Nanobody variants against a Chromatiaceae DNA polymerase

An arginine in a surface loop marks this site on the target, a DNA-directed DNA polymerase from Chromatiaceae. Its positive charge stands out on a surface otherwise rich in leucine and alanine.

The target sequence, which may be one domain of the enzyme: MNNDVLLEARRRWTIHNLPFGALRDHYAQLLPRASRDYRDTDYLALDFETTGLYPVKDQILSFGWVPIDGNRIRLAGAQHRLVRIDQAISADSAVIHQITDDQTATGEPLKDVLSDCLRALGGRVLVAHHARIERGFLGAACRQVFGQEPLLRVIDTQALARRSLERRQQAYRAEDVRLHALAAHYNLPQMAAHNALSDALNTAQVFLAQSAYLDTGKPLLLRDLLT

The starting binder, a nanobody: QVQLVESGGGLVQAGGSLRLSCAASQFTFKIFDMGWYRQAPGKQRELVAAIANDGETIYGDSVKGRFTISRGNAKNTVYLQMNSLSVEDTAVYYCARSIIFLDNPELWGKLIYWGQGTQVTVSS

The two are predicted to dock like this:
């Protein structure tokens, strides 16, 4: 929801019905107004590893998040968290995500990781690459644990890339707007590991590069980036 | 490929000045923190000066007050003005790119791109 008035109305109505806890604390943190300058806005880049593509039936295996304060990445707040899974992971999922049953047994309870993620997200705009996945899984997890969806403002770096190419009337393939293709296009540094944290860091860097290219001297507002 | 090309090094007498330049290309210069490091023979590479993407600066203790780092985002260039040079300033000076400059320096080696370096020699 990108309208400031409707967002505030939803926040006020929903917080009245929330029990004390991390989700209510999240709702108590005001999200940035759409008219805010992007350089004065705080963000959280977020990525998940999951057992599949369907938020209701599939599970989050790990969280990766990276805070962005204005236009600076804050590595001190970066987290990679494994989630404990009570049931066996399919062989295909384990191979794709390189997660074993032993690693899922040593992970943290979903409620604890989710609570910390919601606290880190407080007052921040969510940034994700192909954000439908992150929004869907975060929503499903919050409904499961707290009985209600989180209140979000979202920037989708894939959508920004598509918007830019389409505005320039350039043909492109799906591969051209994948995270690692965008990172290569901008010559961004990459960590050797490919996990939820490294992907969240790549997403943060892609977002900063995209916003820098859009920042042509006239004000670039949060509403210009929201998707 | 990222490119950092240092220039302005050379031989200078003690008490003199030099101005180093680092021309950067093939990346989004204005979102990165930039820095100068130096390495004397037989010593480890050390931070000389760094400048954040928002202009905030930090200096090594041995150069504070004598050296000034600056950046021209329109020219994609980082500068190091070195005044009151002494023999102890003799080193190869490297331009460096890092997006995360003021936080967790243990990760800088994985996130730093180095130039080829320029020699500064201070004679007595």
């Amino acid at each position: 929801m990108n309208n400031d008035v409707l967002l505030e109305a939803r926040r006020r109505w929903t917080i009245h019905n929330l029990p004390f806890g991390a989700l209510r604390d999240h709702y108590a943190q005001l999200l940035p107004r759409a008219s805010r300058d992007y350089r004065d806005t705080d963000y959280l880049a977020l990525d998940f590893e999951t057992t599949g593509l369907y938020p209701v039936k599939d599970q989050i295996l790990s969280f990766g998040w990276v805070p962005i304060d204005g236009n600076r990445i804050r590595l001190a707040g970066a987290q990679h968290r494994l989630v404990r899974i009570d049931q066996a992971i399919s062989a295909d999922s384990a191979v794709i995500h390189q997660i074993t049953d032993d690693q899922t047994a040593t992970g943290e309870p979903l409620k604890d990781v989710l609570s910390d993620c919601l606290r880190a997200l407080g007052g921040r705009v969510l940034v994700a690459h192909h954000a439908r996945i992150e929004r869907g899984f975060l929503g499903a997890a919050c409904r499961q644990v707290f009985g209600q969806e989180p209140l979000l403002r979202v920037i989708d770096t894939q959508a920004l890339a598509r918007r830019s190419l389409e505005r320039r009337q350039q043909a492109y393939r799906a591969e051209d707007v994948r995270l690692h293709a965008l990172a290569a296009h901008y010559n961004l540094p990459q960590m050797a590991a490919h996990n939820a944290l490294s992907d969240a860091l790549n997403t943060a860097q892609v977002f900063l590069a995209q916003s820098a290219y859009l920042d042509t001297g006239k004000p670039l507002l949060l509403r210009d980036l929201l998707t | 490929q990222v490119q950092l090309v240092e220039s302005g090094g050379g031989l200078v007498q003690a008490g003199g000045s030099l101005r180093l330049s680092c021309a950067a290309s093939q990346f989004t210069f204005k979102i990165f923190d930039m820095g100068w490091y130096r390495q004397a023979p037989g010593k480890q590479r050390e931070l000389v000066a760094a400048i954040a993407n928002d202009g905030e600066t930090i200096y090594g203790d041995s150069v504070k007050g004598r050296f000034t780092i600056s950046r021209g985002n329109a020219k994609n260039t980082v500068y190091l003005q070195m005044n009151s040079l002494s023999v102890e300033d003799t080193a190869v000076y490297y331009c460096a790119r890092s997006i995360i400059f003021l936080d967790n320096p243990e990760l800088w080696g994985k996130l730093i791109y180095w130039g080829q370096g320029t020699q500064v020699t201070v004679s007595s």

Numbering runs sequentially along each chain and follows no antibody scheme; CDR1, CDR2 and CDR3 are the nanobody's binding loops. Every structure here is a prediction, and every effect on binding is computed from those models rather than measured. Each mutant is made from the best design so far, the incumbent, and compared with it.

Q: What happens when the binder's Asn53, in CDR2, changes to Ser?

A: Computed binding goes down. Asn53 hydrogen-bonds to the target's Arg72 and to the backbone of neighboring Asn71. Serine is also polar but may be too short to reach both, though the mutant has no reliable pose in which to check this.

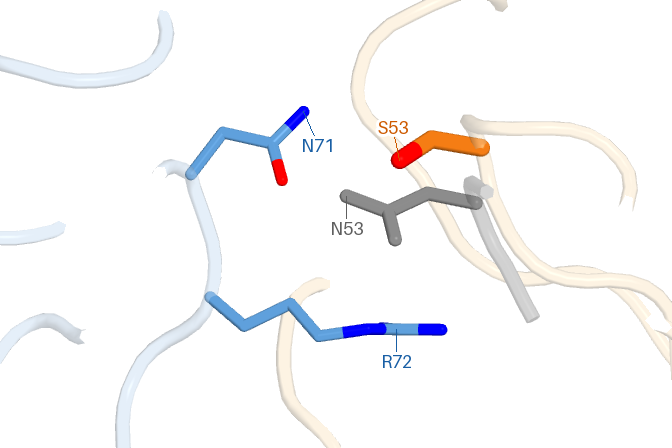
Asn53 to Ser, with the old side chain gray, the new one orange and the target's Asn71 and Arg72 blue. In every panel, a dashed line is a polar contact in that particular model; the text goes by what most predictions agree on, which may be fewer bonds.

Q: How does Ile31 to Phe, in CDR1, fare?

A: It ranks lower than the starting design. Ile31 rests against Leu208 and Ala209 in a target helix. The mutant's placement is uncertain, but a rigid aromatic ring may fit poorly where a compact, branched side chain sits.

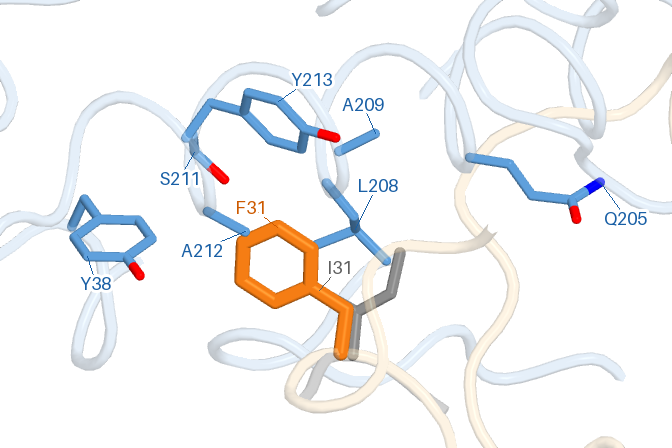
Ile31 to Phe, laid onto the earlier design's pose, near target residues including Leu208, Ala209 and Ala212.

Q: What about the next position in CDR1, Phe32 to Val?

A: Predicted affinity decreases. The Phe32 ring lies against Leu188 and Pro189 in a target loop, and aromatic rings often pair well with proline. Valine probably covers too little of this patch, although its contacts cannot be modelled with confidence.

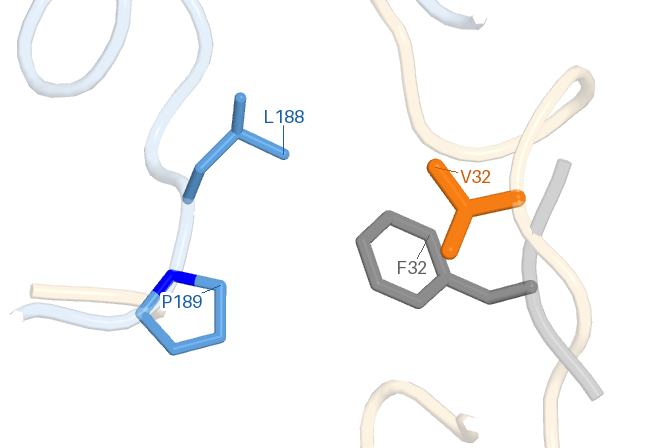
Phe32 to Val beside the target's Leu188 and Pro189.

Q: And Phe32 to Leu?

A: This is also a predicted loss, and the starting design remains the incumbent. No dependable pose emerges. Leucine is larger than valine and strongly hydrophobic, which suggests that the target's Leu188 and Pro189 call for a particular shape as well as a nonpolar surface.

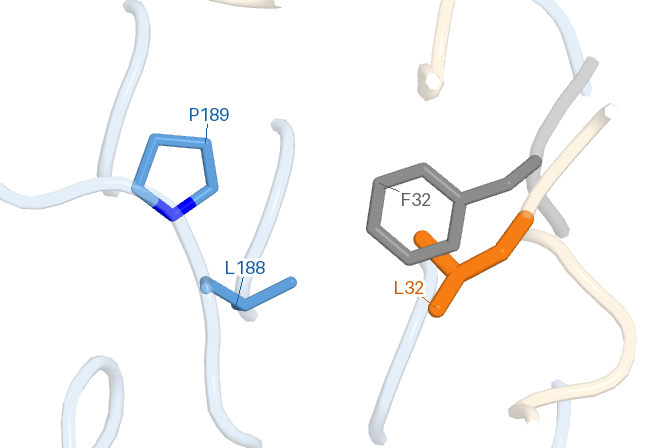
Phe32 to Leu beside the target's Leu188 and Pro189.

Q: What does Leu107 to Phe do in CDR3?

A: Predicted affinity increases, and this mutant becomes the incumbent. Leu107 contacts the target's Leu75; phenylalanine keeps that contact and also reaches the target's Met191. Methionine's flexible, sulfur-bearing side chain settles readily against aromatic rings, so the wider hydrophobic contact plausibly accounts for the gain.

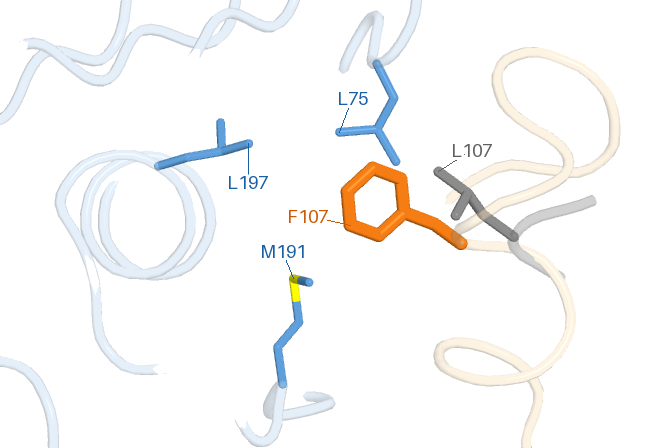
Leu107 to Phe with the target's Leu75, Met191 and Leu197.

Q: With Phe107 in place, what follows from Asp54 to Leu in CDR2?

A: Computed binding goes down sharply. Asp54 only grazes the target's Arg72, and the mutant cannot be placed reliably, so direct contacts do not explain the size of the drop. One possibility is that a negative charge near the arginine helps at a distance, as leucine cannot.

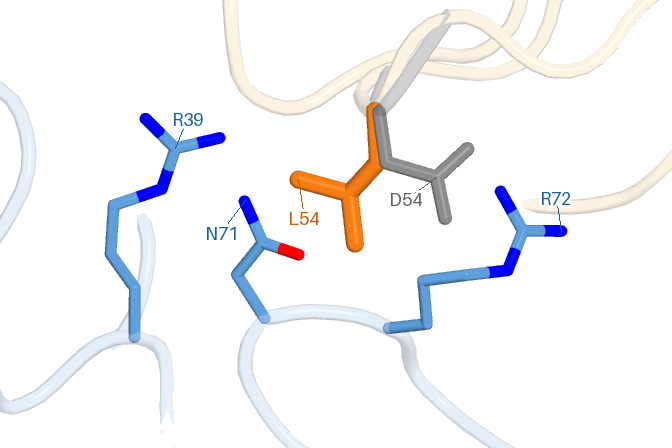
Asp54 to Leu, laid onto the earlier design's pose, with the target's Arg39, Asn71 and Arg72.

Q: How does Ile31 to Phe behave in the design that carries Phe107?

A: It ranks far lower than the incumbent. Ile31 still sits against the target's Leu208 and Ala209, and the mutant again lacks a trustworthy pose. The change in CDR3 appears to do nothing to make a ring acceptable here.

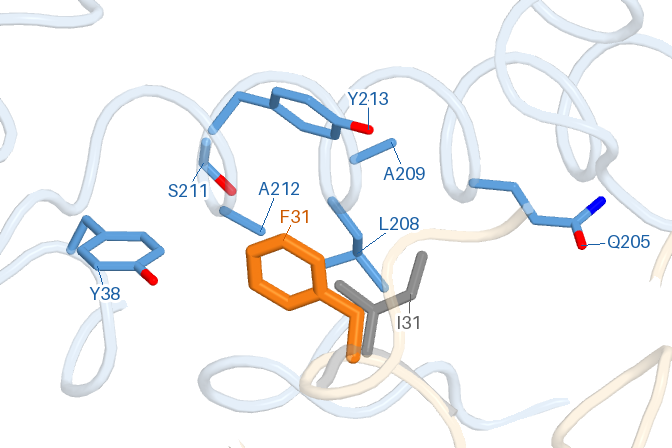
Ile31 to Phe, overlaid on the earlier design's pose, among target residues including Gln205, Leu208, Ala209 and Tyr213.

Q: What if the change is Ile31 to Leu?

A: The predicted loss is large. Leucine has the same atoms as isoleucine but branches one carbon farther from the backbone, and the modelled complex becomes uncertain. Together with the phenylalanine results, this suggests that the target surface at Leu208 and Ala209 selects for isoleucine's shape.

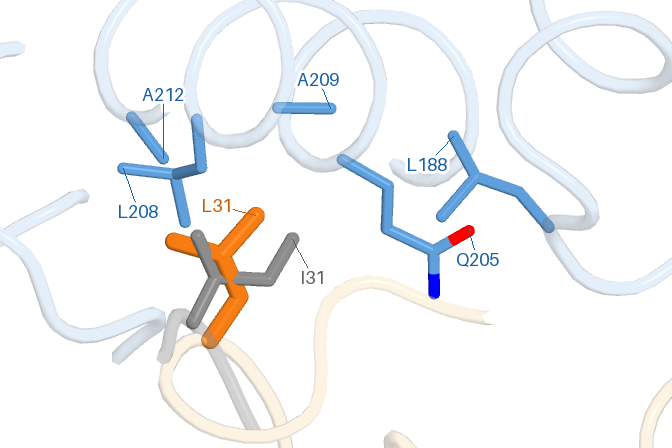
Ile31 to Leu with the target's Leu188, Gln205, Leu208, Ala209 and Ala212.

Q: What is the effect of Arg97 to Thr, at the base of CDR3?

A: Predicted affinity is much lower. Arg97 hydrogen-bonds to the backbone of the target's Asn187. Threonine can donate a hydrogen bond too, but probably not across the distance an arginine spans. The mutant yields no pose firm enough to confirm this.

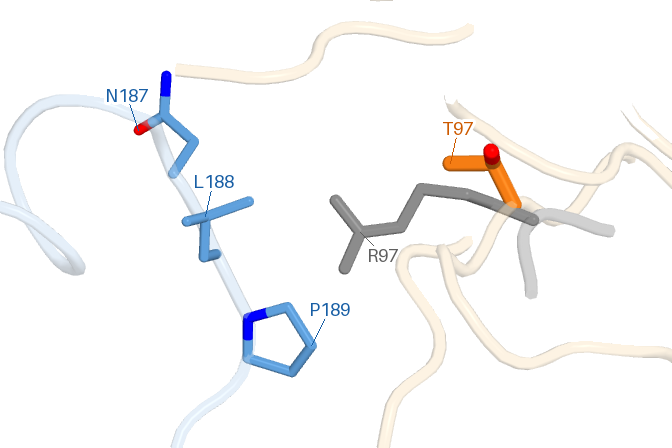
Arg97 to Thr near the target's Asn187, Leu188 and Pro189.

Q: Where does Phe32 to Tyr rank?

A: Far lower than the incumbent. Tyrosine keeps the ring that meets the target's Leu188 and Pro189 and adds only a hydroxyl. With the mutant's position unresolved, the reason is a guess: the hydroxyl may crowd its neighbors or be buried without a hydrogen-bond partner.

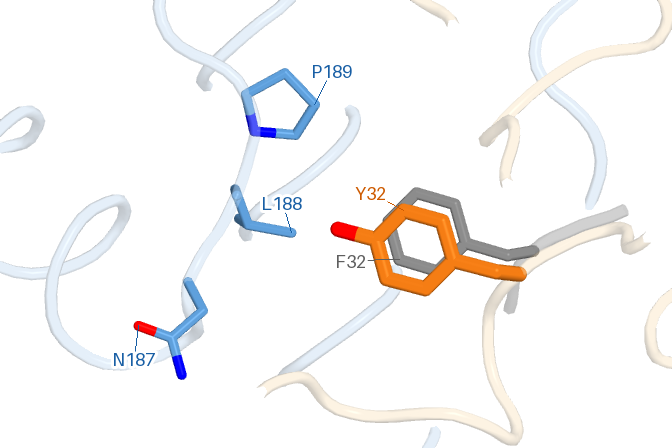
Phe32 to Tyr near the target's Asn187, Leu188 and Pro189.

Q: What comes of Ile100 to Gln in CDR3?

A: Computed binding goes up sharply, and Gln100 joins Phe107 in the incumbent. Ile100 offers only nonpolar contact with the target's Leu75. Glutamine lies along the target's Arg72, hydrogen-bonds to it and also bonds to the backbone of Ile73. An amide both donates and accepts hydrogen bonds, which likely suits this loop.

Other parts of CDR3 may contribute as well. The binder's Asn104 and Trp108 now meet the target's Leu75, and Phe107 reaches the target's Leu201.

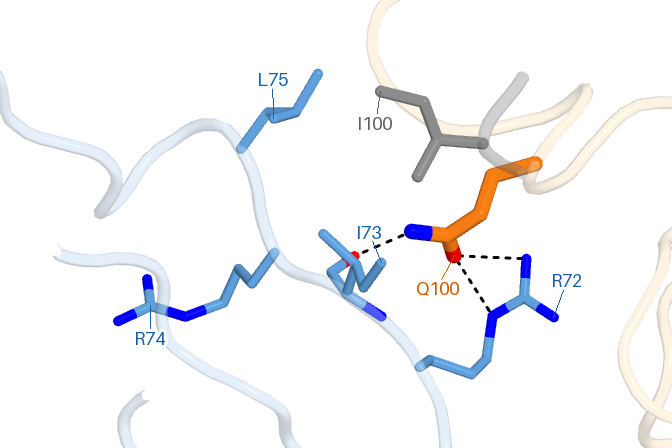
Ile100 to Gln with the target's Arg72, Ile73, Arg74 and Leu75.

Q: How does this incumbent respond to Asn53 to Leu?

A: Predicted affinity decreases steeply. Leucine is close to asparagine in size, but its side chain cannot hydrogen-bond and merely brushes the target's Asn71 and Arg72. The binder's Lys30 also loses its bond to the backbone of target Asp215. New contacts from Ile99 and Gln100 to the target's Ile73 and Leu75, respectively, apparently do not compensate. Given the serine result, position 53 seems to need both reach and polarity.

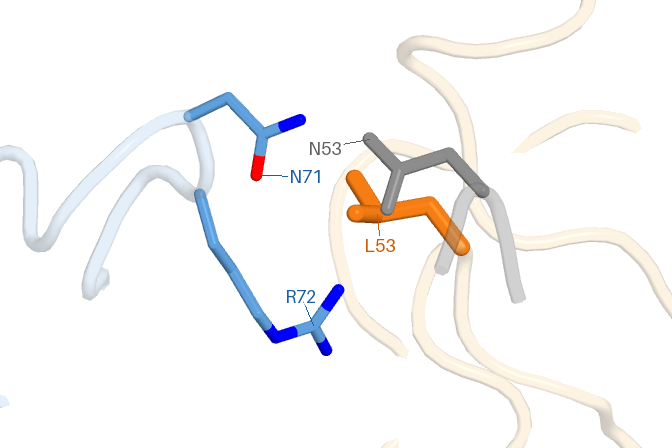
Asn53 to Leu beside the target's Asn71 and Arg72.

Q: What does Leu102 to Asp, in CDR3, bring?

A: A predicted gain, so Asp102 is carried forward. Leu102 has no lasting contact with the target, and aspartate only skims the target's Leu75 and Ala76. Elsewhere, the binder's Thr28 gains contact with target Ala209, and Ile99 with target Ile73 and Leu75. Meanwhile Phe32 leaves target Leu188, and Lys30 and Gln100 lose their bonds to the target backbone at Asp215 and Ile73.

This mixed exchange does not clearly explain the result. A charged residue may simply suit a position that has little to bury.

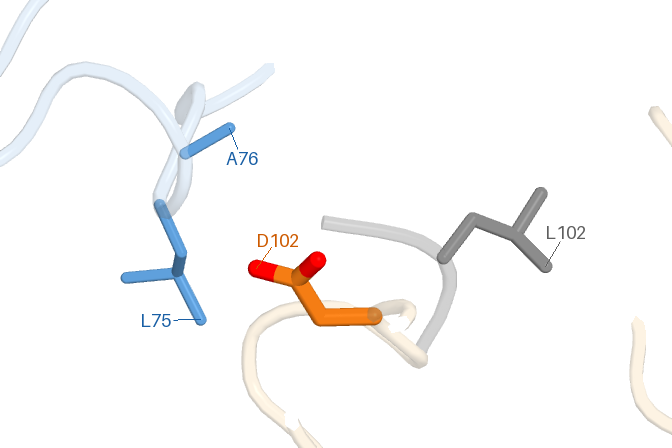
Leu102 to Asp, with the old binder laid onto the new pose, near the target's Leu75 and Ala76.

Q: How does Arg97 to Leu compare with the incumbent?

A: It ranks much lower. Here Arg97 both bonds to the backbone of the target's Asn187 and leans on Pro189, whereas leucine keeps no consistent hold on the target. The binder's Ile99 loses target Pro189 and Leu201, and Trp108 loses target Leu75. Phe32 regains target Leu188, and Phe107 and Leu111 pick up Leu75, but this repacking seems a poor substitute.

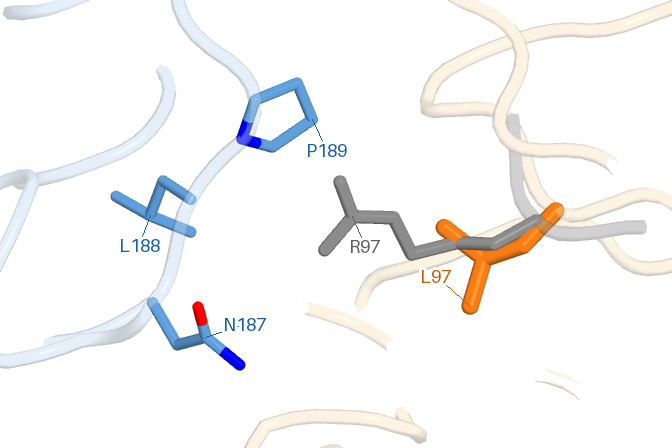
Arg97 to Leu with the target's Asn187, Leu188 and Pro189.

Q: What happens with Gln100 to Met?

A: Computed binding goes down a long way. In the incumbent, Gln100 rests on the target's Leu75 and hydrogen-bonds to its backbone. Methionine, of similar length, keeps the packing but loses the bond. Since isoleucine also ranks far below glutamine, the polar amide is probably what matters.

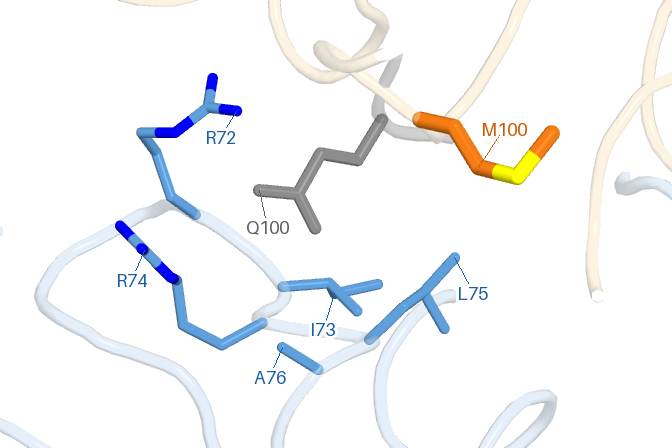
Gln100 to Met alongside the target's Arg72, Ile73, Arg74, Leu75 and Ala76.

Q: And Arg97 to Met?

A: Predicted affinity is far lower, and the incumbent stays. Although long and flexible, methionine sustains neither of arginine's contacts with the target's Asn187 and Pro189. The binder's Gln26 trades the bond from its own backbone to Asn187 for packing on that residue and bonds to the target backbone at Tyr186 and Asn187, while Ile99 loses target Leu75. Like threonine and leucine, methionine lacks a far-reaching hydrogen-bond donor, the likely common cause.

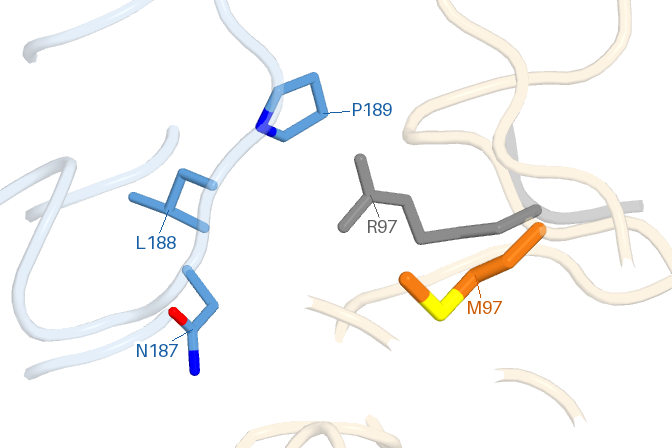
Arg97 to Met with the target's Asn187, Leu188 and Pro189.

The best design overall combines Leu107 to Phe, Ile100 to Gln and Leu102 to Asp, all in CDR3. It ranks far higher than the starting design, and its interface is predicted with confidence.

Its sequence: QVQLVESGGGLVQAGGSLRLSCAASQFTFKIFDMGWYRQAPGKQRELVAAIANDGETIYGDSVKGRFTISRGNAKNTVYLQMNSLSVEDTAVYYCARSIQFDDNPEFWGKLIYWGQGTQVTVSS

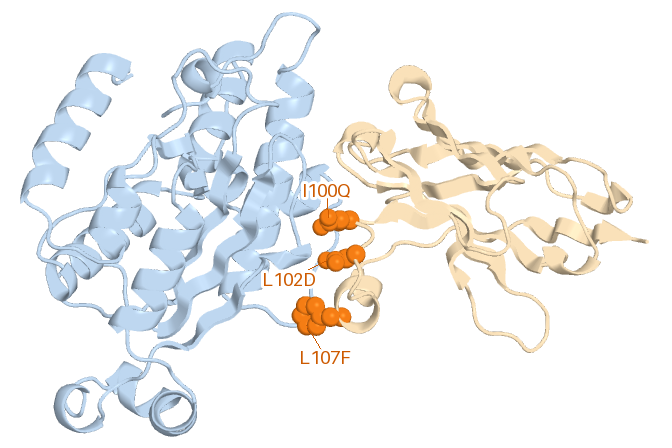
The whole final complex, with the target pale blue, the binder pale orange and the side chains that differ from the start as orange spheres.

Against this target, the predictions favor well-placed polar groups around closely fitted hydrophobic contacts. Near the target's Arg72, they favor asparagine at binder position 53 and aspartate at 54; Asp33 forms a salt bridge there, though no mutant tests it. The target backbone at Asn187 and Leu75 is best met by arginine at 97 and glutamine at 100.

For packing, the models prefer the binder's Ile31 on target Leu208 and Ala209, Phe32 on target Pro189, and Phe107 on target Met191. The binder's Ile99, Trp108 and Leu111, also untested, extend the nonpolar contact, and aspartate outranks leucine at the peripheral position 102. The predictions argue against shortening the side chains at 53 and 97, putting nonpolar residues at 53, 54, 97 or 100, and altering the shapes at 31 and 32, even by a shifted branch or an added hydroxyl.